The target was an Activator of HSP90 ATPase 1 family protein from Saprospiraceae.

Target sequence: MARKQIKLEYIFRASPAIIYTFVTTPECLVRWYCDDVDITGEVYTFIWSNHGEIAYMIDDIEEERVRYKWKNASENEYLEFRIFKADITNETIMEIIDFCDEDEVQETTDLWNTLMVDLKKESGG

Starting minibinder: QILEEFLKTKGFSLSDIIDENLKKMLEKFFKIMMAAPSIEDVSSSHVRYFFIFLKILKKQVERRRAQ

Co-folded model of the target and the binder:
């Protein structure tokens, strides 16, 4: 199955610093993304139920960008969050770059939309 | 039936799921995972998405039970 890059965009009332914390720290990640997170250096182990997924943080620019490389992902695939202020409205924008099978773009988008409902709620809007 | 038993090990049942779209998505991802000869043969994104979806479902069920 061909793999496709998806880029999604979400708007938040919380500051970039707050949103960055929500995509990088265990205490915040468990409020919307996973059940637990163990971190050793740049190695993140995300846990859902008893299932663990290892990712390496390979691009971390505080309050602007963080990229996770999943251990079993192909060389050109990653999960990336880009965080910045909108030019005109001064709202916080987060772009998500992810990869999925081309026939699963809608399902993957639906999952992110649902997760972002929780992230918006937990981060104050 | 195998999905129903799996869900019970995670603390809920299919009857707790009212949203038909959520049920269909869960069944699709579960079928993809079960069709592979081993977890190593499943795309890591499918495994991850399946468990992310379970977290979403569990949270919705817990909210409904708390009301």
């Amino acid at each position: 199955m061909a793999r496709k890059q998806i880029k999604l965009e979400y708007i938040f009332r919380a500051s970039p610093a707050i949103i960055y914390t929500f995509v990088t720290t265990p205490e915040c990640l468990v409020r919307w993304y996973c059940d637990d997170v163990d971190i050793t250096g740049e190695v993140y182990t995300f846990i859902w139920s008893n299932h663990g997924e290892i990712a390496y943080m390979i691009d971390d620019i505080e309050e602007e960008r963080v990229r996770y490389k999943w251990k079993n992902a192909s060389e050109n695939e990653y999960l990336e969050f880009r965080i910045f202020k909108a030019d005109i409205t001064n709202e916080t924008i987060m772009e998500i770059i992810d990869f999925c099978d081309e026939d699963e773009v809608q399902e993957t988008t639906d999952l992110w939309n649902t997760l972002m409902v929780d992230l918006k709620k937990e981060s104050g809007g | 039936q195998i999905l129903e038993e799996f869900l019970k090990t995670k603390g809920f049942s299919l009857s707790d799921i009212i949203d038909e779209n959520l049920k269909k998505m869960l069944e699709k991802f579960f079928k993809i995972m079960m069709a592979a000869p081993s977890i190593e043969d499943v795309s890591s994104s499918h495994v991850r998405y399946f468990f992310i979806f379970l977290k979403i479902l569990k949270k919705q069920v817990e909210r409904r039970r708390a009301q």

All structures and changes in binding described here were computed predictions, not laboratory measurements.

The first candidate carried Phe51→Ile, in the binder's third helix, where the phenylalanine lay against the target's Trp48 and His51. All told, the variant was predicted to bind about as strongly as the start, which stayed in place. Isoleucine reached the same two rings, suggesting that this contact did not require an aromatic side chain.

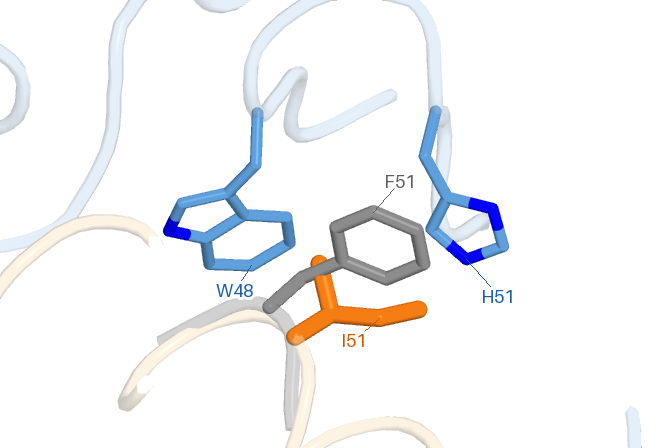
Phe51→Ile beside target Trp48 and His51, with the old side chain in gray, the new one in orange and target residues in blue. These views use one predicted model apiece and draw its polar contacts as dashes; the text goes by what most predictions agree on, which may be fewer bonds.

Ser45→Thr changed a third-helix serine that hydrogen-bonded to the target's Arg3. In the prediction it seemed binding-neutral and was not kept. Threonine, which also has a hydroxyl, made the same bond, and its extra methyl group added no contact.

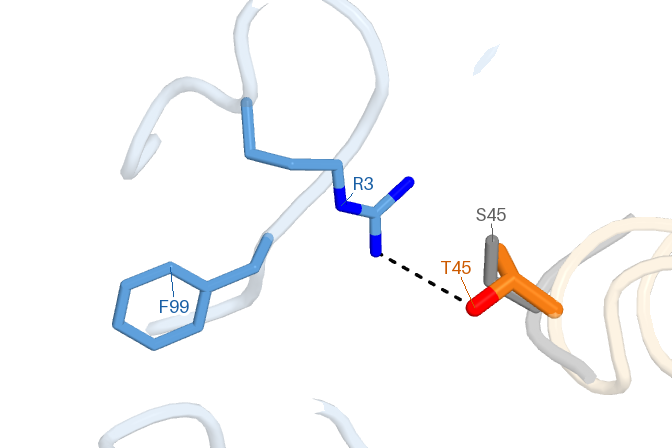
Ser45→Thr with target Arg3 and Phe99.

Phe51→Tyr/Lys55→Phe edited the ring beside the target's Trp48 and His51 together with a lysine one turn along. That lysine rested on the target's Tyr33, Cys34 and Trp48 and formed a salt bridge with its Asp35. Under these edits, predicted affinity moved upward, and the candidate became the best design so far. Tyr51 added a contact with the target's Ser49, while Phe55 gave up the salt bridge and spread across the target's Trp32, Tyr33, Cys34, Asp35 and Trp48. A ring may have suited this largely aromatic patch, though this candidate alone could not separate the two edits.

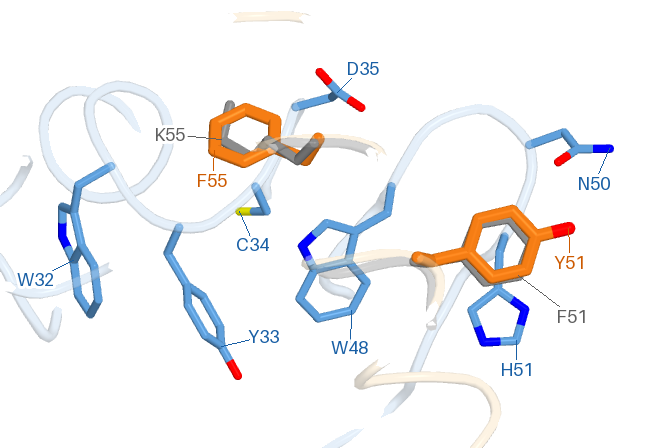
Phe51→Tyr/Lys55→Phe among target Trp32, Tyr33, Cys34, Asp35, Trp48 and His51.

Phe53→Tyr added a hydroxyl to a third-helix ring that sat against the target's Leu111. The edit was a predicted gain for binding and was carried forward. Tyrosine held on to Leu111 and hydrogen-bonded to the backbone of the target's Glu107, while the binder's Met25 shifted onto that glutamate. The likely benefit was a polar contact added without sacrificing the ring's packing.

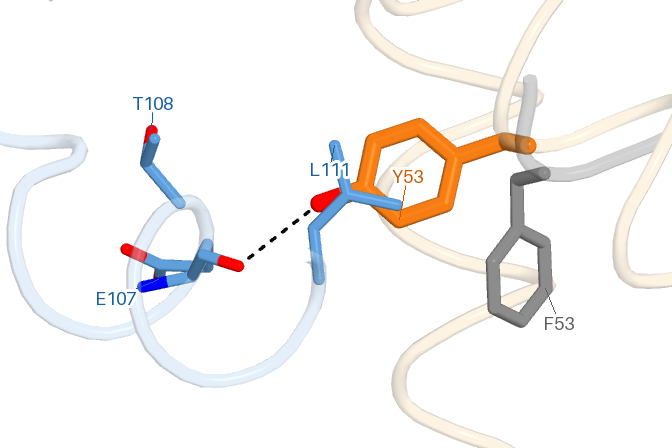
Phe53→Tyr next to target Glu107, Thr108 and Leu111.

Phe29→Arg/Phe55→Trp replaced a second-helix ring touching the target's Glu104 and enlarged the ring covering the patch around its Tyr33. Computed against the best design so far, the outcome was flat for binding, and neither edit was kept. Arg29 formed salt bridges with the target's Glu104 and Glu107, and Trp55 hydrogen-bonded to the backbone of its Cys34. The binder's Ser45 and His46 lost hydrogen bonds, however, which may have offset those additions.

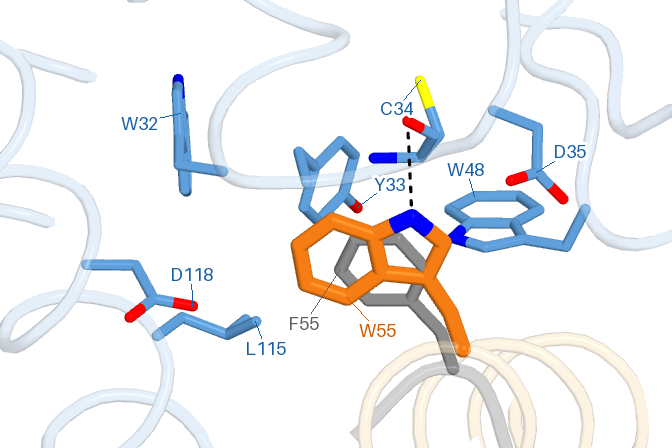
Phe55→Trp amid target Trp32, Tyr33, Cys34, Asp35 and Trp48.

Arg48→Val/Phe55→Ala shortened both that same ring at position 55 and a third-helix arginine, which lay along the target's Trp48 and Trp70 and paired with its Glu53. Overall, the variant was expected to bind much like the best design so far, and it was set aside. Valine still touched all three of the arginine's partners, without the salt bridge, while alanine only grazed the target's Trp48. New contacts from the binder's Lys24 and Ser44 may have compensated.

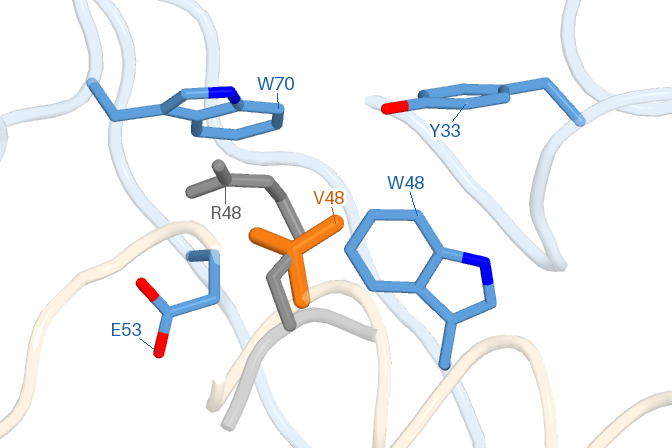
Arg48→Val with target Tyr33, Trp48, Glu53 and Trp70.

Tyr51→Phe took the hydroxyl back off the ring that met the target's Trp48, Ser49 and His51. It appeared neutral for modelled binding, and Tyr51 stayed. Only the Ser49 contact disappeared. Since Phe55 was still present, the earlier gain from the pair probably owed more to replacing Lys55 than to this hydroxyl.

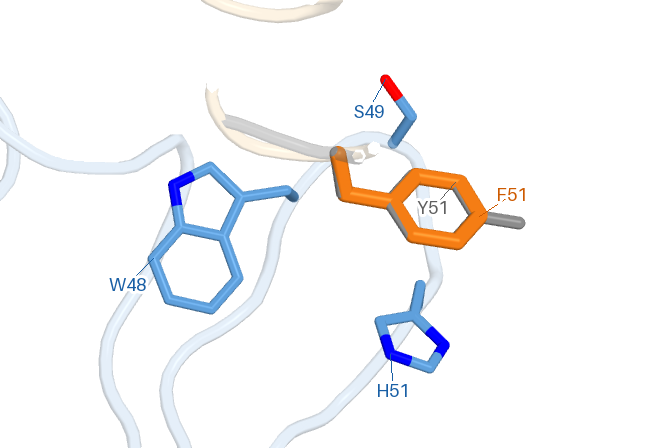
Tyr51→Phe beside target Trp48, Ser49 and His51.

Leu54→Asn put a polar amide in place of a third-helix leucine that just brushed the target's Ser49. With this edit, computed affinity moved downward, so leucine was retained. Asparagine found no lasting partner on the target, and the binder's Tyr49 lost its hydrogen bond to the backbone of the target's Phe99. The cost may have been indirect, as asparagine supports a helix less well than leucine does.

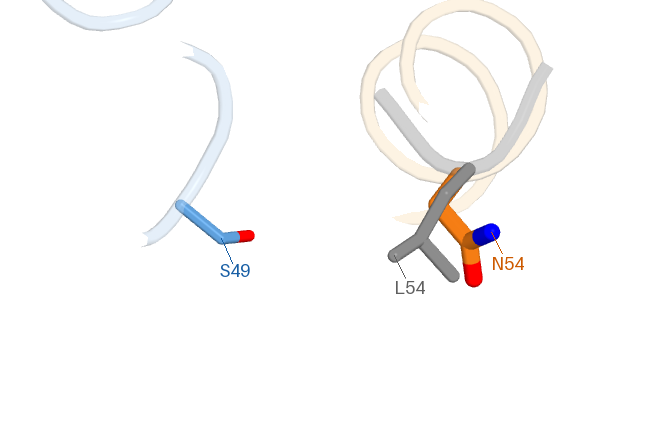
Leu54→Asn near target Ser49.

Ser44→His enlarged a residue early in the third helix that touched the target's Asn72. The edit was binding-neutral in the prediction and was left out. Histidine met the same asparagine and apparently found nothing more to hold.

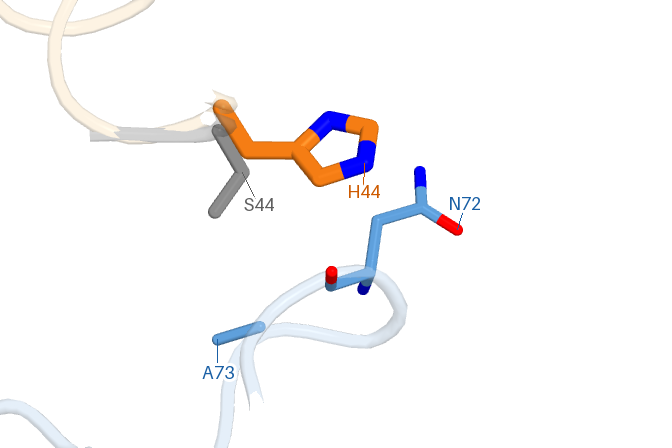
Ser44→His with target Asn72 and Ala73.

Ile52→Gln introduced a polar side chain where the third helix nestled among the target's Tyr33, Trp48, Leu111 and Leu115. Compared with the best design so far, computed binding came out level, and isoleucine remained. Glutamine hydrogen-bonded to Tyr33 and still touched Trp48 and Leu111, but no longer Leu115. The new bond may have roughly balanced the lost packing.

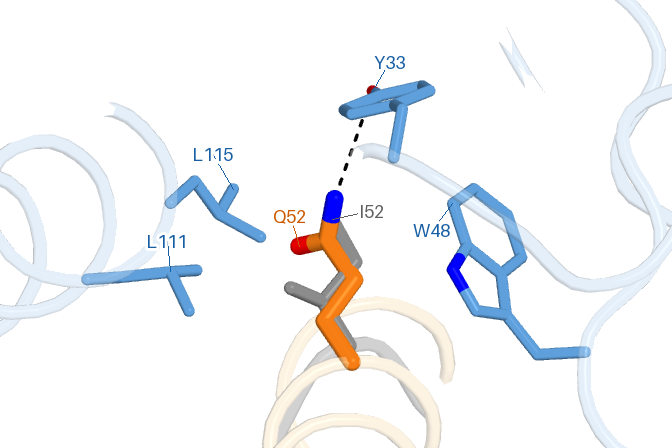
Ile52→Gln among target Tyr33, Trp48, Leu111 and Leu115.

Phe29→Tyr added a hydroxyl to the second-helix ring resting on the target's Glu104. All told, this variant was predicted to bind more strongly, and it became the best design so far. Tyrosine hydrogen-bonded to the target's Glu104 and Glu107, although the binder's Ser45, His46 and Tyr49 lost bonds elsewhere. A ring bearing a donor plausibly suited this acidic spot. Reaching the glutamates did not guarantee a gain, since arginine had also done so, albeit alongside another edit.

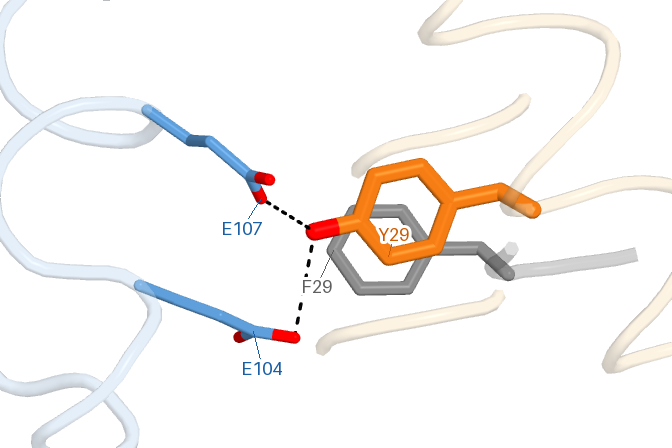
Phe29→Tyr with target Glu104 and Glu107.

Phe12→Leu altered a binder loop residue that had no persistent contact with the target. It seemed to leave predicted binding unchanged and was not adopted. Leucine likewise stayed clear of the target, which probably explained the indifference.

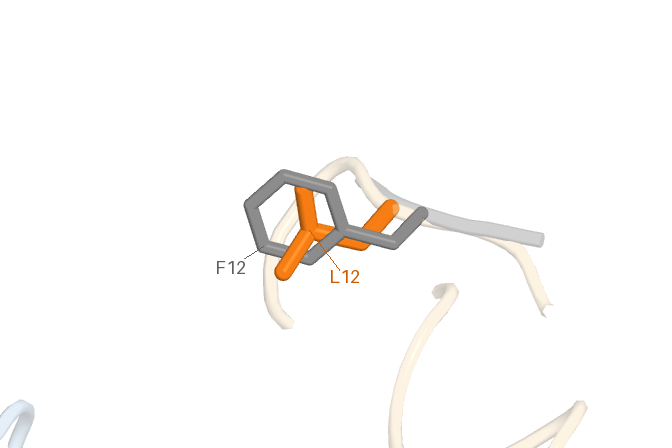
Phe12→Leu, with no target residue near enough to be shown.

Tyr51→Phe/Ile52→Gln combined two edits already tried singly. The tyrosine lay against the target's Trp48 and His51, and the isoleucine against its Tyr33, Trp48, Leu111 and Leu115. Under the pair, modelled affinity fell, and the candidate was dropped. Phe51 kept both ring contacts, Gln52 again traded some packing for a bond to the target's Tyr33, and the binder's Tyr29 lost its bond to the target's Glu107. Each edit had been neutral before Tyr29 was introduced, so either small costs added up or the newer design tolerated them less well.

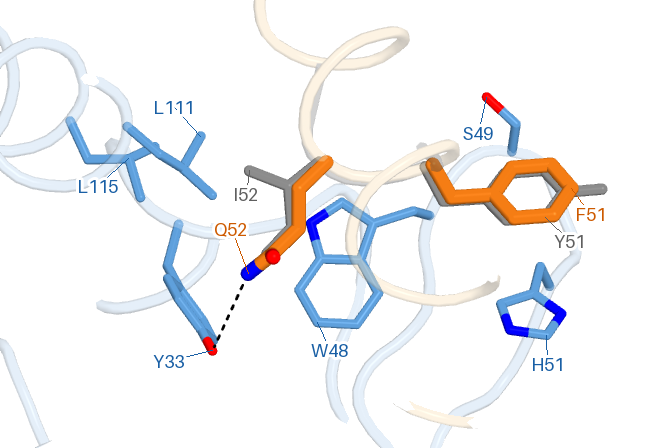
Tyr51→Phe/Ile52→Gln with target Tyr33, Trp48, Ser49, His51, Leu111 and Leu115.

Phe55→Gly removed the side chain that covered the target's Trp32 through Asp35 and its Trp48. The edit was predicted to be binding-neutral, and Phe55 stayed. Glycine scarcely reached Trp48 and the binder's Tyr29 lost its hydrogen bonds, while the binder's Lys10 picked up the target's Ser49. The contacts did not readily explain why so much could be lost without penalty.

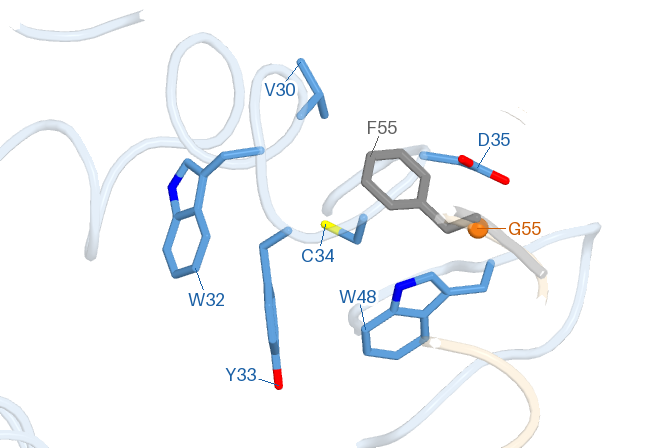
Phe55→Gly beside target Trp32, Tyr33, Cys34, Asp35 and Trp48.

Met25→Tyr/Arg48→Trp placed rings at a second-helix methionine touching the target's Glu107 and at the arginine that paired with the target's Glu53 and leaned on its Trp48 and Trp70. Computed against the best design so far, the outcome was negative for binding, and both edits were discarded. Tyr25 gained a hydrogen bond to the target's Asp110, but the new tryptophan left the target's Glu53 and Trp70 for its His51 and Leu111. The binder's Lys28 and Tyr29 also lost polar contacts. The bulky tryptophan may have shifted the fit, though neither edit was tested alone.

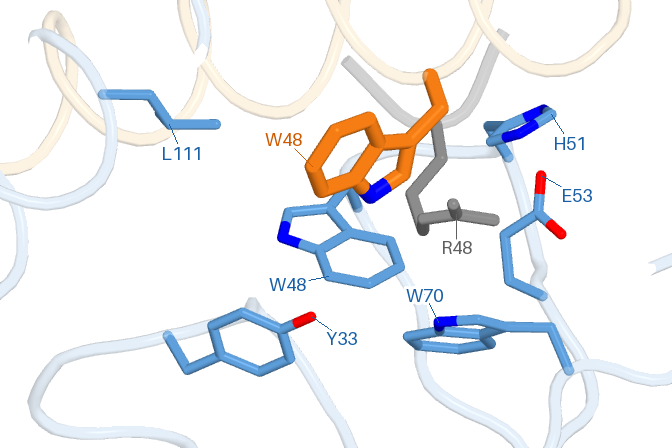
Binder Arg48→Trp among target Trp48, His51, Glu53, Trp70 and Leu111.

Ile17→Val trimmed a binder loop residue that made no regular contact with the target. On balance, the variant was expected to bind no differently, and it was not kept. Valine also lay outside the interface, where so small a change presumably mattered little.

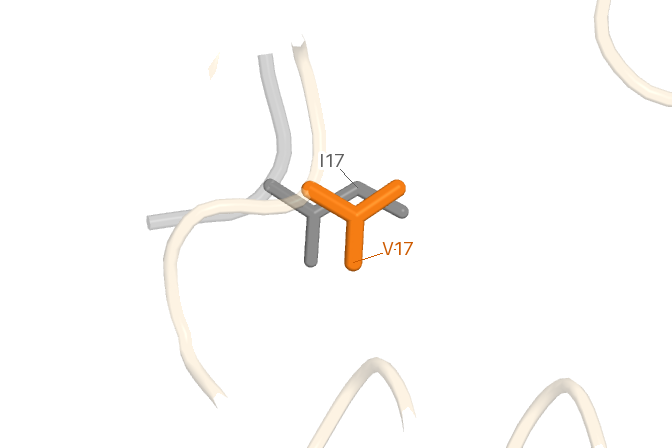
Ile17→Val, with no target residue close enough to appear.

The best design overall carried Phe29→Tyr/Phe51→Tyr/Phe53→Tyr/Lys55→Phe. It was predicted to bind far better than the start, and its interface was modelled with confidence.

Final sequence: QILEEFLKTKGFSLSDIIDENLKKMLEKYFKIMMAAPSIEDVSSSHVRYFYIYLFILKKQVERRRAQ

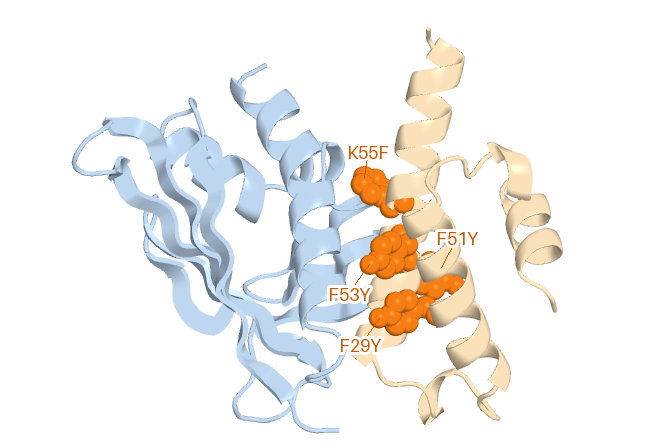
The whole final complex, with the target in pale blue, the binder in pale orange and the side chains that differ from the start as orange spheres.

Against this target, the predictions favored a helix with a hydrophobic, ring-rich face. On the binder, Tyr51, Ile52 and Phe55 surrounded the target's Trp48, Tyr49 and Tyr53 rested on its Leu111, and Ile56 met its Thr114 and Leu115. Tyrosine was preferred to phenylalanine at binder positions 29 and 53, near the target's acidic Glu104 and Glu107, although the backbone bond from Tyr53 was absent in the final model. Basic residues complemented the target's acids, with binder Lys28 pairing with Glu104 and Glu107, Arg48 with Glu53, Lys58 with Asp35 and Arg63 with Asp118.

At binder position 55, the predictions favored an uncharged residue over lysine without requiring a ring, since even glycine was tolerated. Position 51 accepted tyrosine, phenylalanine or isoleucine in single edits. The changes to avoid, by these predictions, were asparagine in place of Leu54, the pair Tyr51→Phe/Ile52→Gln and the bulkier pair Met25→Tyr/Arg48→Trp.